# Side-chain changes in a minibinder for a HotDog ACOT-type domain

The target is a HotDog ACOT-type domain-containing protein.

Target sequence: MDHAQESRFVEMVFPEQANHYGTLFGGTALNLMGRAAFMAATRHARQPVVMAASERVDFRVPVTVGQLVELVARVERVGRSSMSVAVDLFAETLTTGERVLAIHGGFTMVAVDADGRPTPLS

Starting binder sequence: GELKYKKSVRIRLKLDLDTEEGVYNVTLTITVIDEDGNEETHTYKFVVPKDNRDAIFDVVDYYLESYLHN

Co-folded model of the target and the binder:
Amino acid sequence: MDHAQESRFVEMVFPEQANHYGTLFGGTALNLMGRAAFMAATRHARQPVVMAASERVDFRVPVTVGQLVELVARVERVGRSSMSVAVDLFAETLTTGERVLAIHGGFTMVAVDADGRPTPLS
Amino acid sequence: GELKYKKSVRIRLKLDLDTEEGVYNVTLTITVIDEDGNEETHTYKFVVPKDNRDAIFDVVDYYLESYLHN
Repeated sequence: MDHAQESRFVEMVFPEQANHYGTLFGGTALNLMGRAAFMAATRHARQPVVMAASERVDFRVPVTVGQLVELVARVERVGRSSMSVAVDLFAETLTTGERVLAIHGGFTMVAVDADGRPTPLS
Repeated sequence: GELKYKKSVRIRLKLDLDTEEGVYNVTLTITVIDEDGNEETHTYKFVVPKDNRDAIFDVVDYYLESYLHN
């Protein structure tokens, strides 16, 4: 139970993922966060899920090339077919170990049947 | 030093996906929050084919970058 509510993964920021300011593209970051939410929700439900929405995604601190990105996702609320997943994106400077919450957001994930229609969580 | 997006504003994003046959109907809402807490909201709507879902995030980048950077 406890392990199924939280999923983590880490990734390095490479130049092709960054704009000409050397910062991670915001849409790329949102995509990574959505994947983390998908992983957490799927592991919770053990059913196919889709993303219906992202909510209150706060871009607080730029993430720069060469930083380590750690995404932490957890299922916070569960409805009939839906899951509210909180996702934090941390940026870490490898040489110093300084770590900051760069982006925080919520994602609404919905369990679906073979036709893509919402279905109750098992 | 603390790294900041342009002019020390915060950006809040909301993305809503509405699915119909073969496409995602996407509503992107970007809220710019200044140092005093004043909010300005911008809404964009676009359509992306289901077989090219990643394009949603390319469009998000197109709109979002002008608010995050200078």

Every structure and every effect on binding described here comes from a computational prediction of the interface, not from a measurement.

## 1. D61S

Changing binder helix residue D61 to serine is predicted to destabilize the complex relative to the parent sequence, meaning the best design so far. The aspartate rests against target F25 and G27 and hydrogen-bonds to the backbone of G26 and G27. Serine bonds to G27 and T28 instead, and the binder shifts, altering how its first strand pairs with the target.

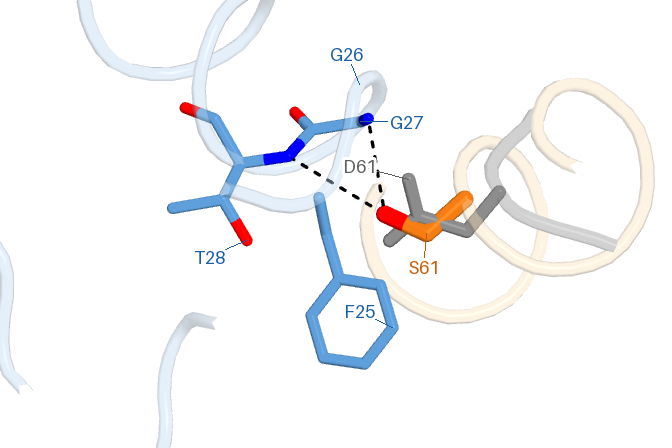
D61S, with the old side chain in gray, the new one in orange, and target F25, G26, G27 and T28 in blue. The close-ups each come from a single predicted structure, whose polar contacts are dashed; the discussion ignores those that don't recur across predictions.

## 2. D61L

Leucine at the same position is predicted to destabilize the complex severely. The binder can no longer be placed reliably, so its contacts are unknown. A bulky hydrocarbon side chain probably suits this site poorly because it cannot hydrogen-bond to the target backbone.

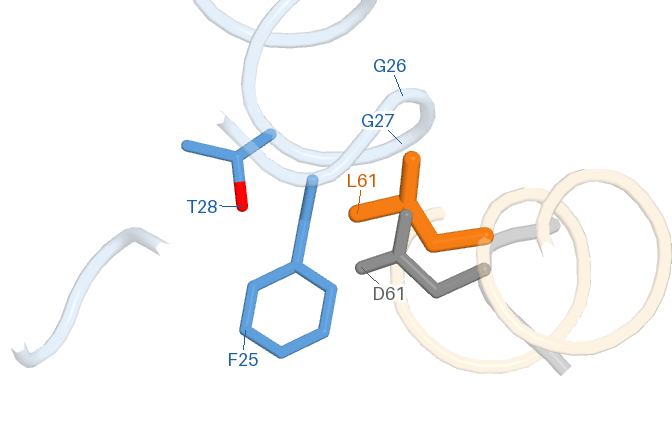
D61L laid onto the parent's pose, beside target F25, G26, G27 and T28.

## 3. L15I

L15I, in the binder's first strand, is predicted to destabilize the complex. The leucine residue hydrogen-bonds through its backbone to target S54, whereas isoleucine pairs with A52. Binder L13 also loses target V57, and binder V60 loses target L30. Isoleucine branches next to the backbone, which may fit awkwardly here.

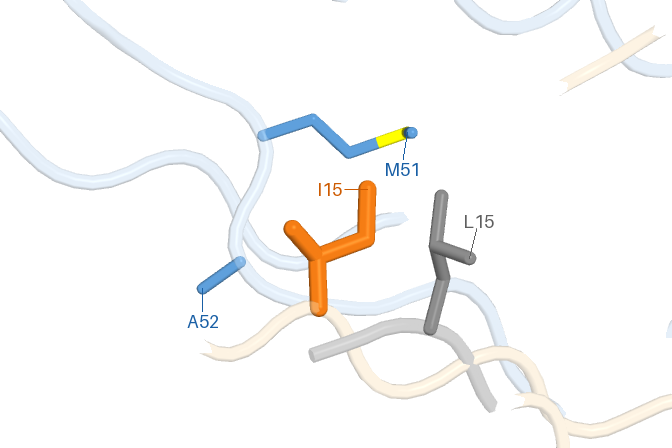
L15I near target M51 and A52, with the old binder laid onto the new pose.

## 4. I11T and F57M

Together, I11T in the first strand and F57M in the helix leave predicted stability about the same, and neither is kept. Binder position 11 still touches target F59, but its backbone pairing moves from F59 to R56 and V57. Methionine covers target L30 and N31, as phenylalanine does. Gains and losses along the strand may cancel.

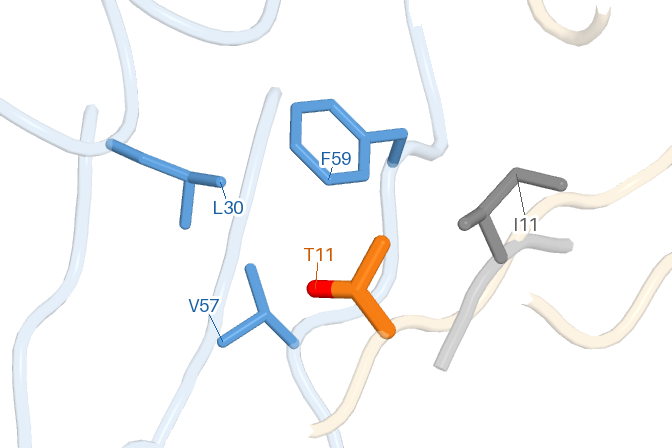
I11T near target L30, V57 and F59, with the old binder laid onto the new pose.

## 5. Y5F

The prediction for Y5F, in a binder loop, is a destabilized complex. Tyrosine lies against target F59, R60, V61 and P62, while phenylalanine finds no lasting contact. Binder E65 and H69 also lose hydrogen bonds to target G26 and T23, respectively. The hydroxyl may help position the loop, although it makes no modelled hydrogen bond to the target.

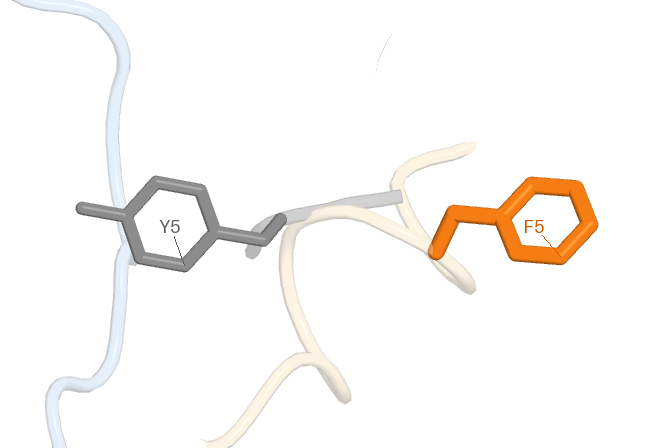
Y5F, with the old binder laid onto the new pose and no target residue close enough to draw.

## 6. D16A

D16A is predicted to be roughly neutral and is not carried forward. Both aspartate and alanine at this first-strand position only graze target A52 and A53, suggesting that the charge contributes little.

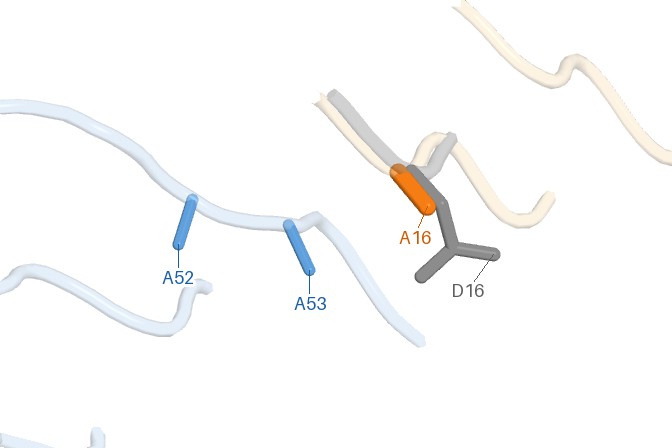
D16A beside target A52 and A53.

## 7. L15N

With L15N, predicted stability hardly moves, so the parent sequence stands. Asparagine gives up the hydrogen bonds to target S54 and only brushes M51 and A52. Binder L13 loses its pairing with target R56 and V57, but binder V9 gains a backbone bond to target F59, which may compensate.

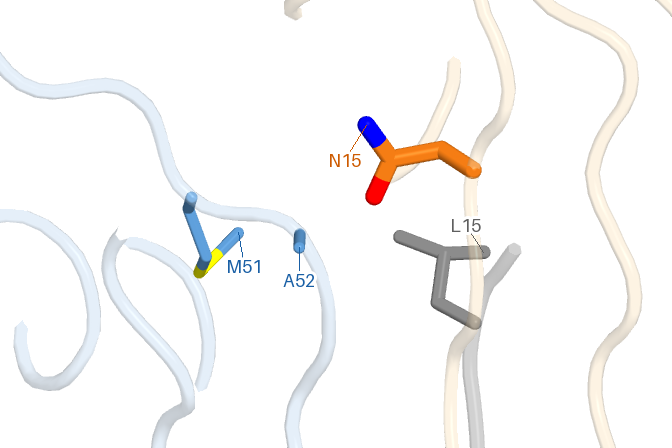
L15N near target M51 and A52, with the old binder laid onto the new pose.

## 8. L15V

Valine at binder position 15 is predicted to destabilize the complex. The hydrogen bonds to target S54 survive, but binder L13 no longer rests on target V57. Valine and isoleucine both branch at the beta carbon, unlike leucine and asparagine, so shape seems to matter more here than hydrophobicity.

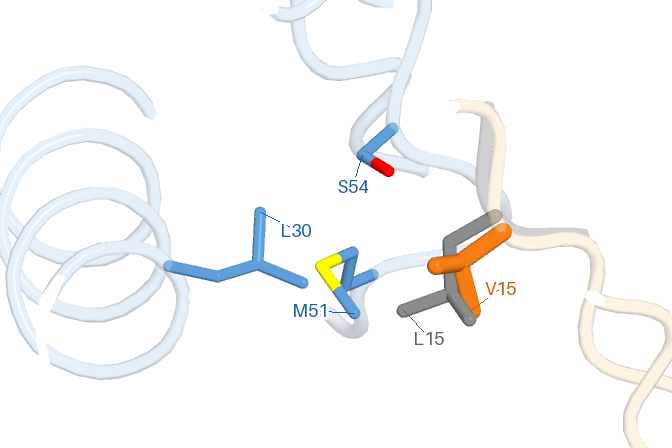
L15V beside target L30, M51 and S54.

## 9. D61H

D61H is predicted to destabilize the complex greatly. As with leucine, no trustworthy binding arrangement emerges. Histidine can form hydrogen bonds, but its ring is probably too large for the place aspartate occupies against target G26 and G27.

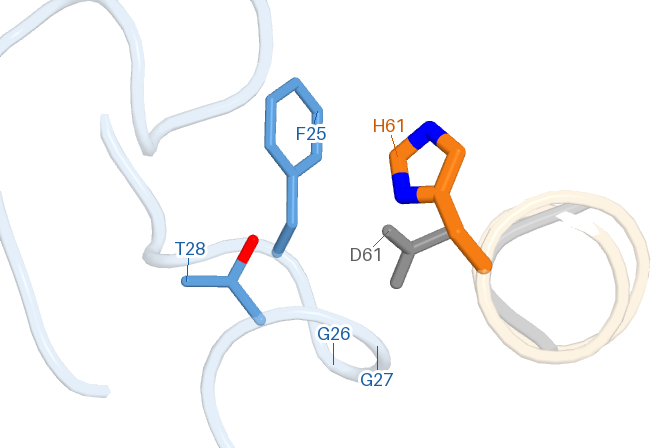
D61H beside target F25, G26, G27 and T28.

## 10. E2I and D61S

Combining the loop change E2I with D61S is predicted to stabilize the complex, and this design becomes the parent sequence. Serine retains contact with target F25 and a hydrogen bond to the G27 backbone, but not the bond to G26. Since D61S alone is unfavorable, E2I appears to make the difference, at least alongside serine. The contacts do not explain how: neither glutamate nor isoleucine at position 2 steadily touches the target.

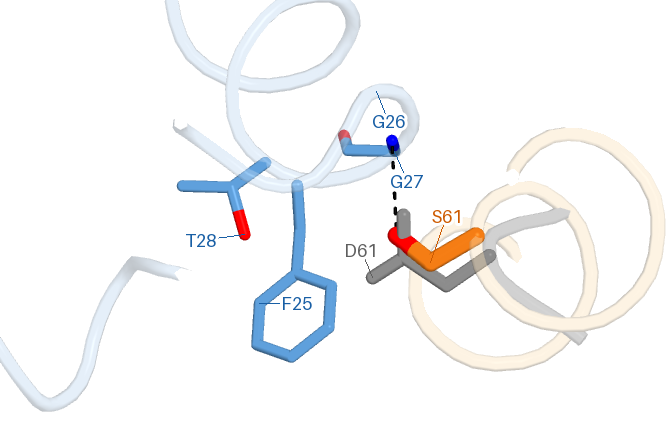
D61S beside target F25, G26, G27 and T28.

## 11. L13W

A large predicted destabilization follows from L13W in the first strand. Leucine sits against the hydrophobic target residues L30, V57 and F59, and its backbone pairs with R56 and V57. Tryptophan moves over to M51, A53 and S54, and the binder shifts, losing the salt bridge from its R12 to target D58. The indole is probably too big for leucine's site.

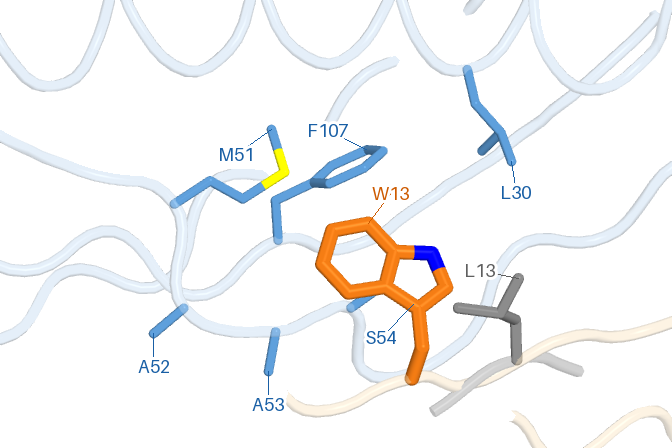
L13W near target L30, M51, A52, A53, S54 and F107, with the old binder laid onto the new pose.

## 12. T31I

T31I, in the binder's second strand, is predicted to stabilize the complex and joins the parent sequence. Neither residue makes lasting contact with the target, so the interface offers no explanation. Isoleucine may support the binder's own fold.

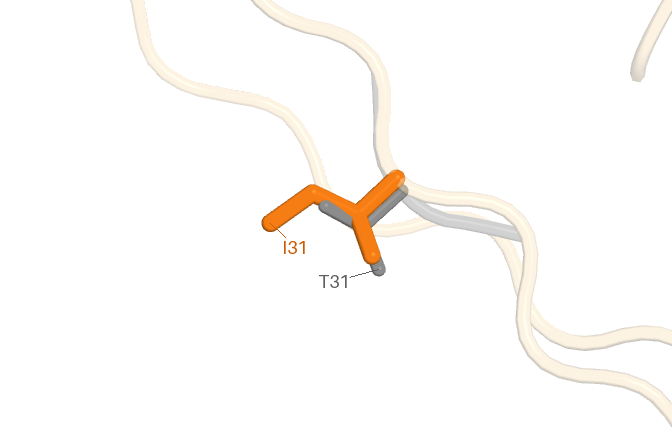
T31I, with no target residue close enough to draw.

## 13. R12K and L17F

The first-strand pair R12K and L17F is predicted to destabilize the complex sharply. Arginine touches target R56 and forms a salt bridge with D58, whereas lysine merely skims S54. Leucine lies against target M51 and pairs with the A52 backbone, while phenylalanine holds neither contact. Binder L13 also loses target L30. Either change, or both, could be responsible.

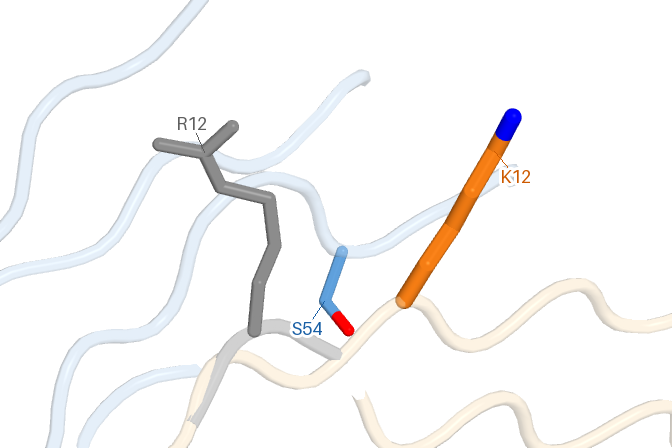
R12K near target S54, with the old binder laid onto the new pose.

## 14. K14A

K14A leaves the predicted stability of the complex essentially unchanged and is not kept. This first-strand lysine touches target E55, while alanine only grazes A52 and A53. The binder shifts, and its V9 replaces I11 as the backbone partner of target F59, apparently an even trade.

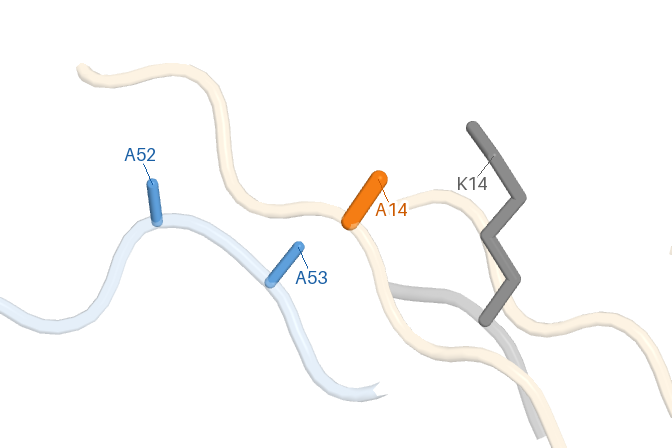
K14A near target A52 and A53, with the old binder laid onto the new pose.

## 15. R12D

Reversing a charge with R12D is predicted to stabilize the complex, and the change enters the parent sequence. Arginine forms a salt bridge with target D58 but also sits close to the positive target R56. Aspartate hydrogen-bonds to the R56 backbone. The binder shifts so that its V9 pairs with target F59 and its R10 takes over the salt bridge to D58. Easing repulsion near R56 while keeping a partner for D58 plausibly explains the gain.

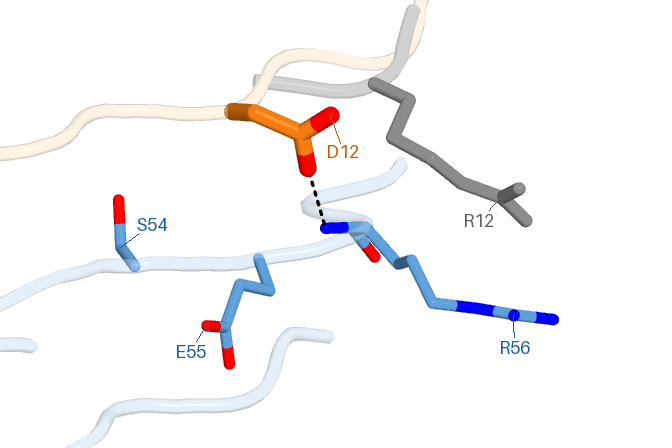
R12D near target S54, E55 and R56, with the old binder laid onto the new pose.

## 16. K14N

K14N is predicted neither to stabilize nor to destabilize the complex appreciably, so lysine stays. In the parent's shifted pose, binder K14 only brushes target A52 and A53, and asparagine does the same.

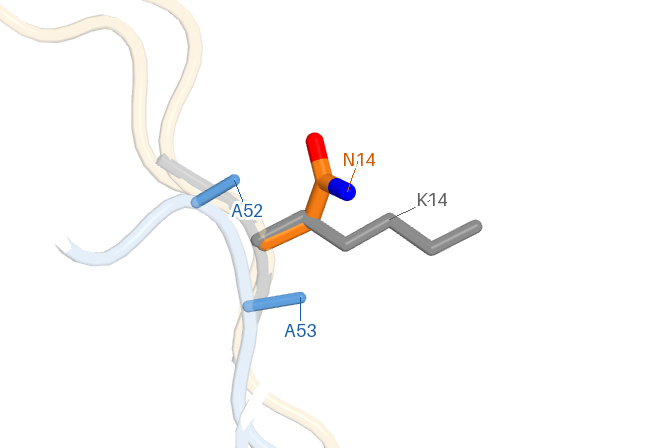
K14N beside target A52 and A53.

## The final design

Design 15 is the best overall. It carries E2I, R12D, T31I and D61S, and its complex is predicted to be far more stable than the starting one, with a confidently modelled interface.

Final binder sequence: GILKYKKSVRIDLKLDLDTEEGVYNVTLTIIVIDEDGNEETHTYKFVVPKDNRDAIFDVVSYYLESYLHN

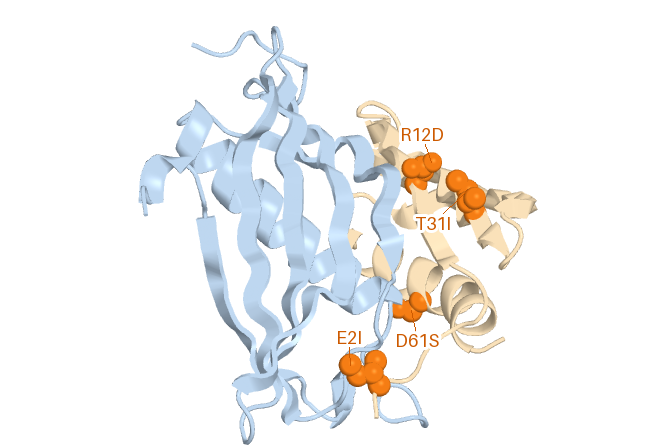
The final complex, with the target in pale blue, the binder in pale orange and the side chains that differ from the start as orange spheres.

## What this target wants from a binder

The predictions favor a binder strand that pairs along target A52 to F59, here through the backbones of V9, I11, L13 and L15. Hydrophobic side chains reinforce it: binder I11 covers target L30, V57 and F59, and binder L15 meets target M51. Aspartate is favored over arginine at binder position 12, with R10 supplying the positive partner for target D58.

The binder helix adds hydrophobic F57, V60, L64 and L68 across target G26, G27, L30, M51 and F59, while its polar E65 and H69 hydrogen-bond to target N19. Binder position 61 calls for a small side chain that can hydrogen-bond to the backbone at target G27, either aspartate or, together with I2, serine. Tyrosine at binder position 5 and isoleucine at 31 are also favored, while positions 14 and 16 tolerate the changes tried.

The predictions argue against leucine or histidine at binder position 61, tryptophan at 13, beta-branched residues at 15, phenylalanine at 5, and R12K combined with L17F.